The target is the eukaryotic dynein light chain roadblock: MSGYEAEETIKRIKSHKGVQAVLIVNNDGVPIYSSTSDEEFAIDHAALISQLAAKAKSTIRTLDPTNDMTFLRIRSKKHEIMIAPDKEYALIVIQNPNAGTDAEITELA

The starting binder is a nanobody: QVQLVESGGGLVQAEGSLRLSCLVSGDTSNANYMGWYRQAPGKQREFVARIFRNGGISYADSVRGRFTISKDNSKKTLYLQMGSLQPEDTAVYYCRLLAFESYWGQGTQVTVSS

Here is the predicted structure of the unmutated complex.
Amino acid sequence: MSGYEAEETIKRIKSHKGVQAVLIVNNDGVPIYSSTSDEEFAIDHAALISQLAAKAKSTIRTLDPTNDMTFLRIRSKKHEIMIAPDKEYALIVIQNPNAGTDAEITELA
Amino acid sequence: QVQLVESGGGLVQAEGSLRLSCLVSGDTSNANYMGWYRQAPGKQREFVARIFRNGGISYADSVRGRFTISKDNSKKTLYLQMGSLQPEDTAVYYCRLLAFESYWGQGTQVTVSS
């Protein structure tokens, strides 16, 4: 995904109601972009969600080596967290439940 | 499972130096980062410095240029070298390891006199 395409996608996602944060993380789970100024929030979410996504990806490949995880969504009482991996980066969106941004996030995968 | 024990705190004069140590035991293979946080009386705990699994390092603006984080994997120890200390650096300093769980040490007191 190019830098221009990433910027435009982030802009659209940020405009949706209920979106609390948009993060882009590198392969080590370190945020390289954060829409929030709360750095501790961004770093901890990036680290933990990336680690969980890596385990989920491994699970999918173990179940079917010809398959690849493209999107993981986690709904909790207070949040819905989505991660869409790309080649060298991953997009993470933290939002209120039922915010309705799934289609745009899935397009990045 | 993971345990963190800080040491090296104490009383030091302004402009002085102090080195904190954090001894780590247990399995750290899944650690995303290790770091130092501090909490002054009546304030929330705040970030000081962290070192990521890939070796990347970041500092809070208030300590950049004065503090240095490092680790010695053979000794399983995380360090915080604190220089040019000021009274506002007075706090309890905590070591943190973030993996699937967050682990904290019990803290070590640093007091900087004017």

The site combines a helical surface of the target with a nearby loop running from D28 to P31. The helical surface presents acidic E39, E40 and D44, nonpolar I43, A47 and L48, and polar Q51 and K55. The nanobody meets it with all three complementarity-determining regions (CDRs) and part of its framework.

All structures and outcomes here are computed, so the effects are plausible predictions that no experiment has checked. Each variant is compared with the parent, the best design so far. Numbering is sequential along each chain, and residues belong to the nanobody unless assigned to the target.

## Variant 1: Y33L and L98Y

Y33L in CDR1 and L98Y in CDR3 give a predicted gain. Y33 packed on target I43 and hydrogen-bonded to target D44, whereas L33 only grazes the helix. Y98 takes over these roles, adding target I43 and A47 to the old leucine's packing on D44 and L48, and hydrogen-bonding to D44. Tyrosine plausibly suits this patch because it can cover nonpolar surface while donating to a carboxylate.

Elsewhere, R50 gains a salt bridge to target E39, N32 moves its hydrogen bond from target Q51 to the A47 backbone, and N54 loosens from target D28. Both substitutions are carried forward.

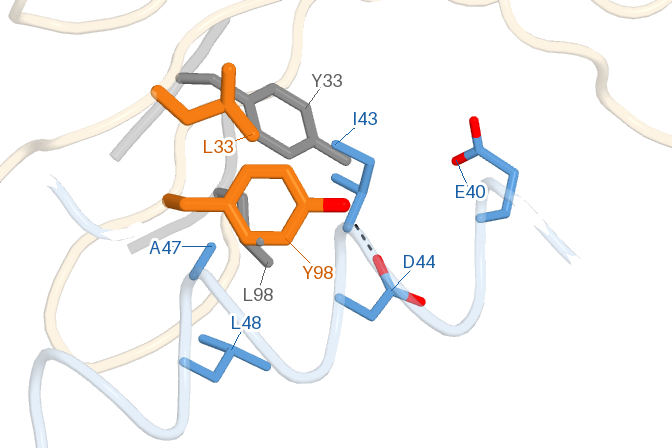
L98Y and Y33L near target I43, D44, A47 and L48, with old side chains in gray, new ones in orange and target residues in blue. The close-ups each come from a single predicted structure, whose polar contacts are dashed; a bond that most other predictions lack is treated as absent in the text.

## Variant 2: Y98L and A99S

With Y98L and A99S in CDR3, the modelled interface deteriorates. Leucine still packs on the helix but loses target I43 and the hydrogen bond to D44. S99, like alanine, only brushes target L48 and Q51, so the missing tyrosine is the likelier cause. The parent stays.

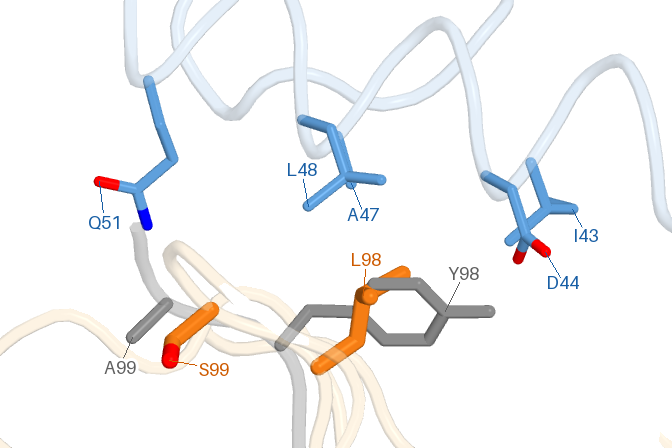
Y98L and A99S beside target I43, D44, L48 and Q51.

## Variant 3: N54Y and Y98F

N54Y in CDR2 and Y98F bring a large predicted loss, and neither is kept. No reliable pose emerges, so the new contacts are unknown. N54 lay lightly against target N26, D28 and V30, while phenylalanine lacks the hydroxyl that Y98 offered to target D44. Losing that bond may matter, although the added bulk at 54 could also contribute.

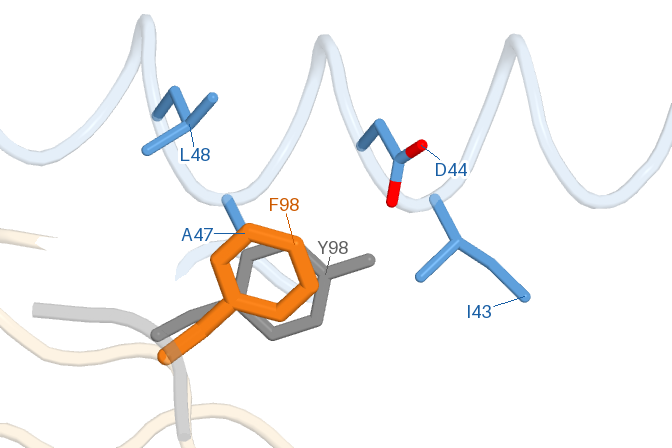
Y98F with target I43, D44, A47 and L48.

## Variant 4: R53H and A99G

R53H in CDR2 and A99G are predicted to destabilize the complex. R53 formed a salt bridge with target D28, but the shorter, mostly neutral histidine finds no lasting contact. A new hydrogen bond from N54 to that aspartate apparently fails to compensate. Glycine keeps alanine's faint contacts but may loosen CDR3. The parent is retained.

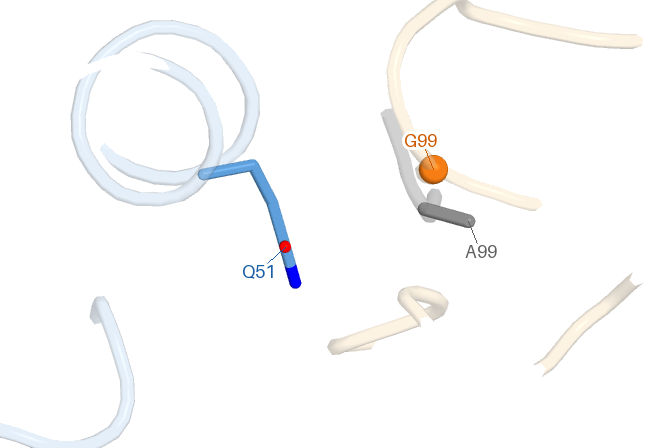
A99G next to target Q51.

## Variant 5: N54S and Y98H

N54S with Y98H produces a large predicted loss and is dropped. The model cannot place this nanobody with confidence. Serine shortens a marginal contact with the target loop, while histidine offers less reach and nonpolar surface than Y98 laid across target I43, A47 and L48. Suspicion falls on position 98, but position 54 has again changed with it.

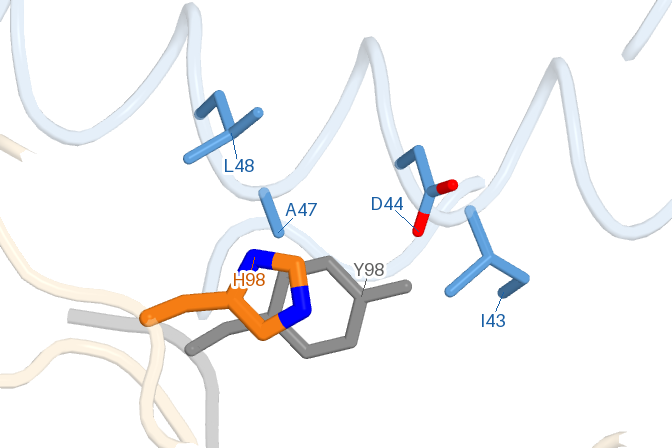
Y98H with target I43, D44, A47 and L48.

## Variant 6: N30H and E101W

After N30H in CDR1 and E101W in CDR3, the modelled interface deteriorates sharply, leaving no dependable pose. N30 made a backbone hydrogen bond with target Q51, and E101 scarcely reached target L48. These contacts do not explain so large an effect, though bulkier side chains might disturb either loop. The parent stands.

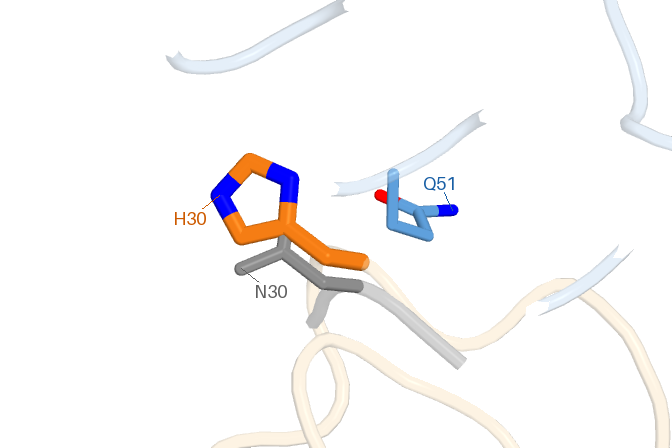
N30H beside target Q51.

## Variant 7: F52W and G56N

F52W and G56N, both in CDR2, are predicted to stabilize the complex. F52 rested on target V30 and I43, whereas the larger tryptophan spans target G29, V30, P31 and A47. Its broad ring seems well suited to bridging loop and helix. N56 adds a light touch on target V30 where glycine had no steady contact. L33 also settles onto target A47, and N54 onto target D28. This becomes the parent.

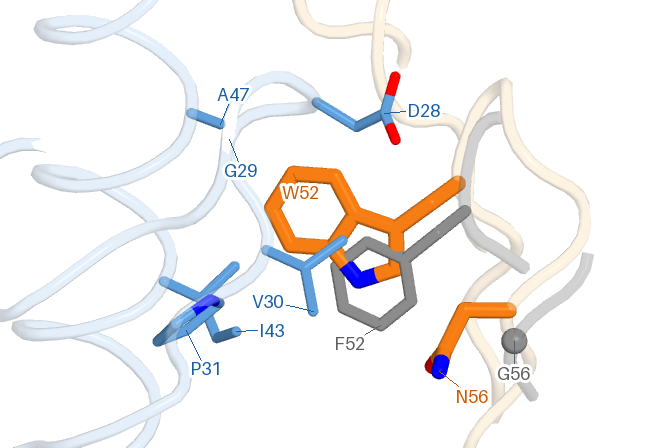
F52W and G56N near target G29, V30, P31, I43 and A47.

## Variant 8: R50K and N54R

R50K and N54R in CDR2 cause a large predicted loss. Lysine preserves the charge and the packing on target I43, but loses arginine's salt bridges to target E39 and E40. R54 replaces asparagine's hydrogen bond to target D28 with a salt bridge, which does not rescue the pair. Arginine's longer, forked side chain may be what lets position 50 span the glutamates. Neither substitution is kept.

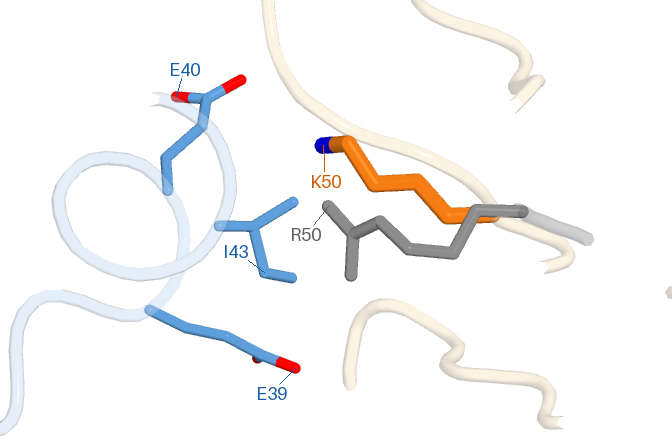
R50K facing target E39, E40 and I43.

## Variant 9: L33E and Y98W

L33E and Y98W are predicted to destabilize the complex severely, and no trustworthy pose is found. Glutamate puts a negative charge where leucine packed on target A47, near an already acidic surface. Tryptophan is bulkier than Y98 and lacks its hydroxyl for target D44. Either could be responsible, and the parent remains.

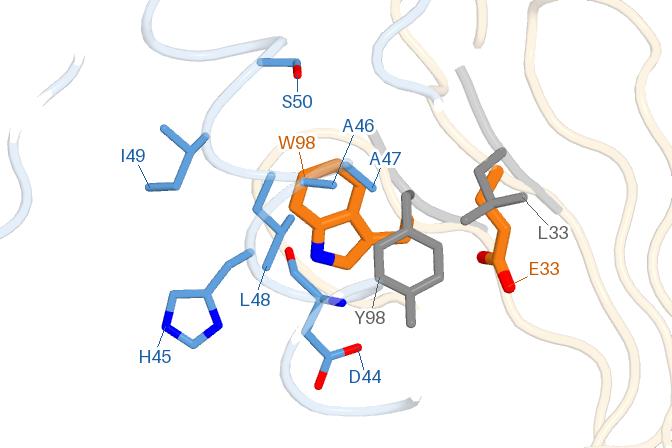
Y98W and L33E laid onto the parent's pose, beside target D44 through S50.

## Variant 10: N32Y and L33I

The CDR1 pair N32Y and L33I yields a large predicted loss and is discarded. Y32 reaches target D28 and G29 and hydrogen-bonds to Q51, but gives up asparagine's bond to the target A47 backbone. I33 only skims target A47, where leucine packed. W52 shifts from target G29 and A47 toward I43, so the new contacts may come at the expense of the tryptophan's fit.

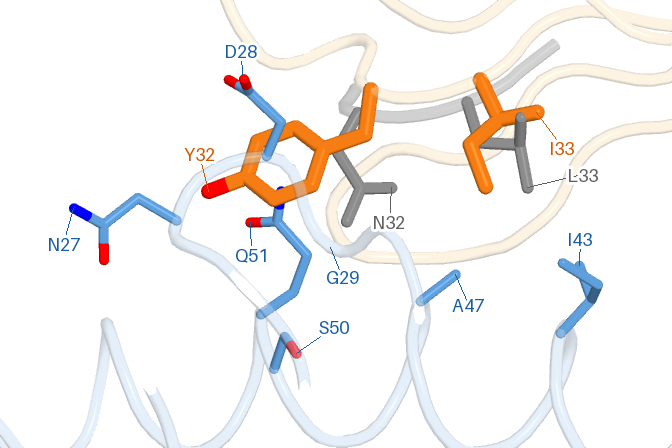
N32Y and L33I near target D28, G29, A47 and Q51.

## Variant 11: N30T and W52V

With N30T and W52V, the modelled interface deteriorates greatly and the pose becomes uncertain. Valine is too small to cover tryptophan's footprint from target G29 to A47, which is a likely cause. Threonine could also disturb the backbone hydrogen bond between position 30 and target Q51. The parent is unchanged.

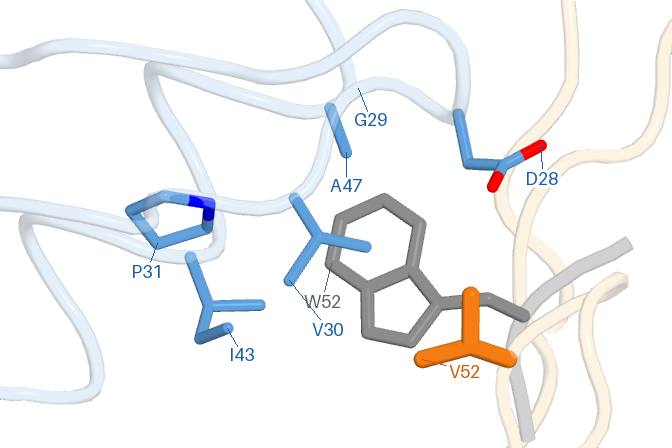
W52V among target G29, V30, P31 and A47.

## Variant 12: N54W and A99Y

N54W and A99Y leave predicted stability about the same. W54 still packs on target D28 but loses asparagine's hydrogen bond, and Y99 remains at the fringe of target Q51. N56 now packs on target V30, and F100 gains a backbone hydrogen bond with target Q51. Both substituted positions seem able to take bulk here, but the variant does not replace the parent.

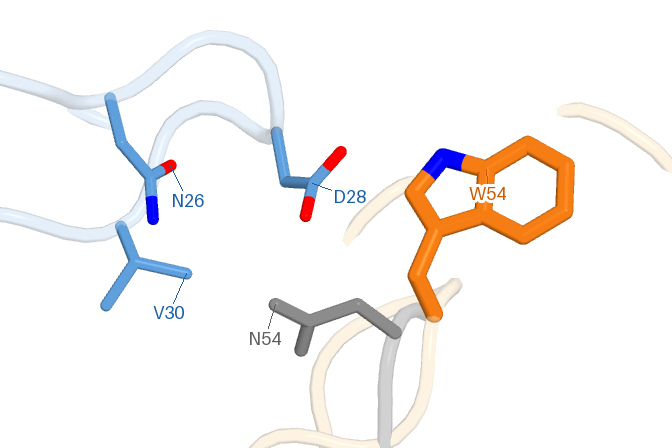
N54W near target N26, D28 and V30.

## Variant 13: L33F and Y98L

L33F with Y98L gives a large predicted loss. F33 packs on target I43 instead of A47, and L98 loses target A47 and the hydrogen bond to D44. N32 also lets go of target A47 and Q51, and R50 of target E39. This roughly reverses variant 1, suggesting that the ring serves better at 98 than at 33. The parent stays.

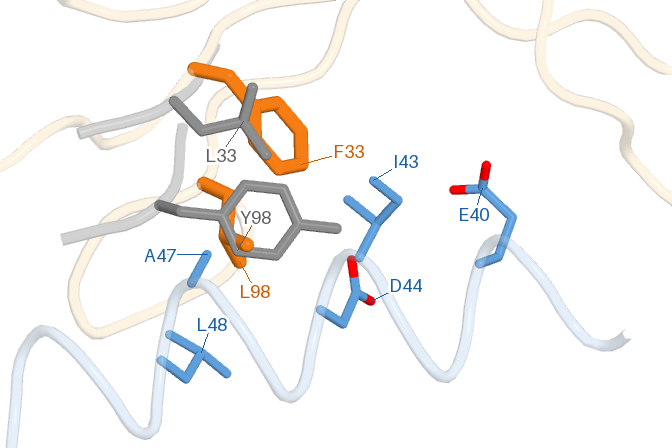
Y98L and L33F beside target I43, D44, A47 and L48.

## Variant 14: R50N and F100D

R50N and F100D, the latter in CDR3, are predicted to destabilize the complex and are not kept. Short, neutral N50 loses the salt bridges to target E39 and E40, and Y37 loses its hydrogen bond to target E40. D100 gives up phenylalanine's packing on target L52, a nonpolar contact ill suited to a carboxylate. New packing by F47 and N56 apparently cannot cover these costs.

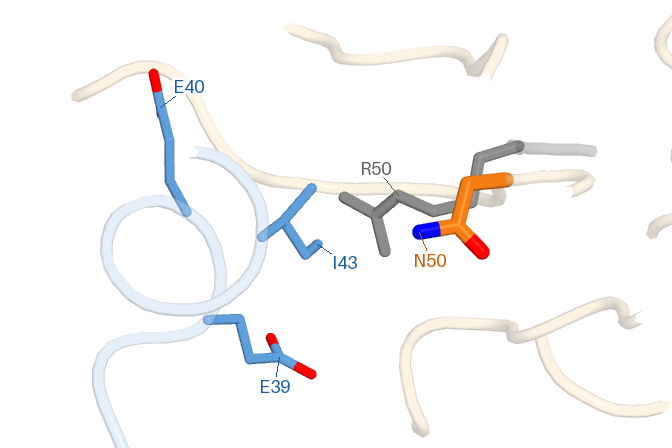
R50N facing target E39, E40 and I43.

## Variant 15: L33I and S102I

L33I and the CDR3 substitution S102I result in a predicted loss. I33 keeps leucine's contact with target A47, and I102 packs on target L48, which serine hardly reached. However, Y98 loses target L48, and W52 slips off target G29 and A47, as in variant 10. Both variants carry I33, hinting that its branching near the backbone unsettles neighboring packing. The parent is retained.

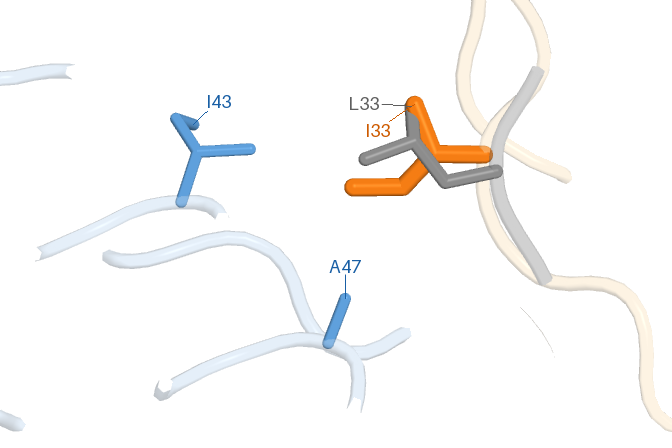
L33I beside target I43 and A47.

## Variant 16: A99N and S102I

With A99N and S102I, the modelled interface improves. I102 again packs on target L48, this time with L33 in place and without those losses at W52 and Y98. N99 is as peripheral as alanine was, yet Y98 and F100 gain backbone hydrogen bonds with target Q51. Added nonpolar contact and a better-seated CDR3 could both contribute. Both substitutions are kept.

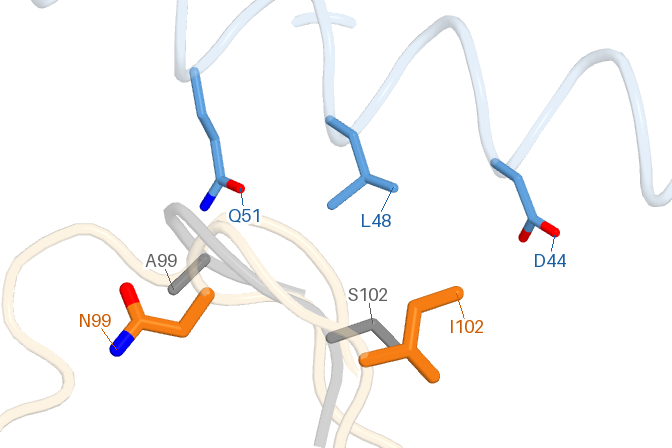
S102I and A99N near target D44, L48 and Q51.

## The resulting design

Variant 16 is the best design overall, with a confidently modelled interface and a large predicted gain over the start. It carries Y33L, F52W, G56N, L98Y, A99N and S102I.

Its sequence is: QVQLVESGGGLVQAEGSLRLSCLVSGDTSNANLMGWYRQAPGKQREFVARIWRNGNISYADSVRGRFTISKDNSKKTLYLQMGSLQPEDTAVYYCRLYNFEIYWGQGTQVTVSS

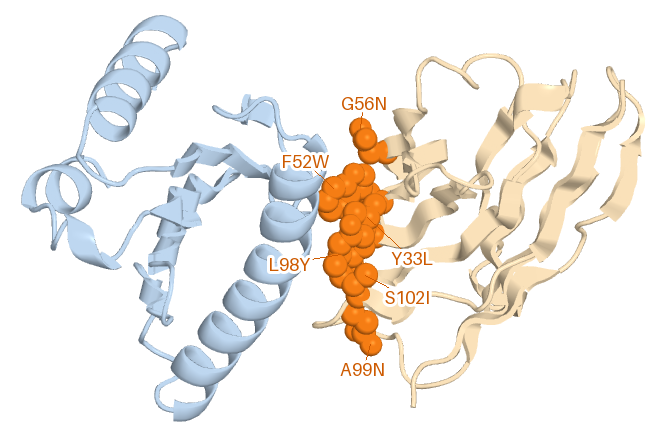
The final complex, with the target in pale blue, the nanobody in pale orange and side chains that differ from the start as orange spheres.

## What the target favors

Because substitutions came in pairs, individual preferences are inferences. The predictions favor tyrosine at 98, covering target A47 and L48 while hydrogen-bonding to D44, and tryptophan at 52, bridging the target's loop and helix. The target's acidic patch is met by R50 and R96, supported by a hydrogen bond from Y37. Target Q51 engages polar N32 and backbone groups of CDR1 and CDR3, while nonpolar F100 and I102 extend the packing along the helix. Leucine is favored at 33, and positions 54 and 99 appear more permissive.

The predictions argue against replacing Y98, even with another aromatic, shrinking W52, or giving up arginine at 50 or 53. They also discourage acidic residues at 33 or 100, and CDR1 changes that gain contacts while disturbing the fit of W52.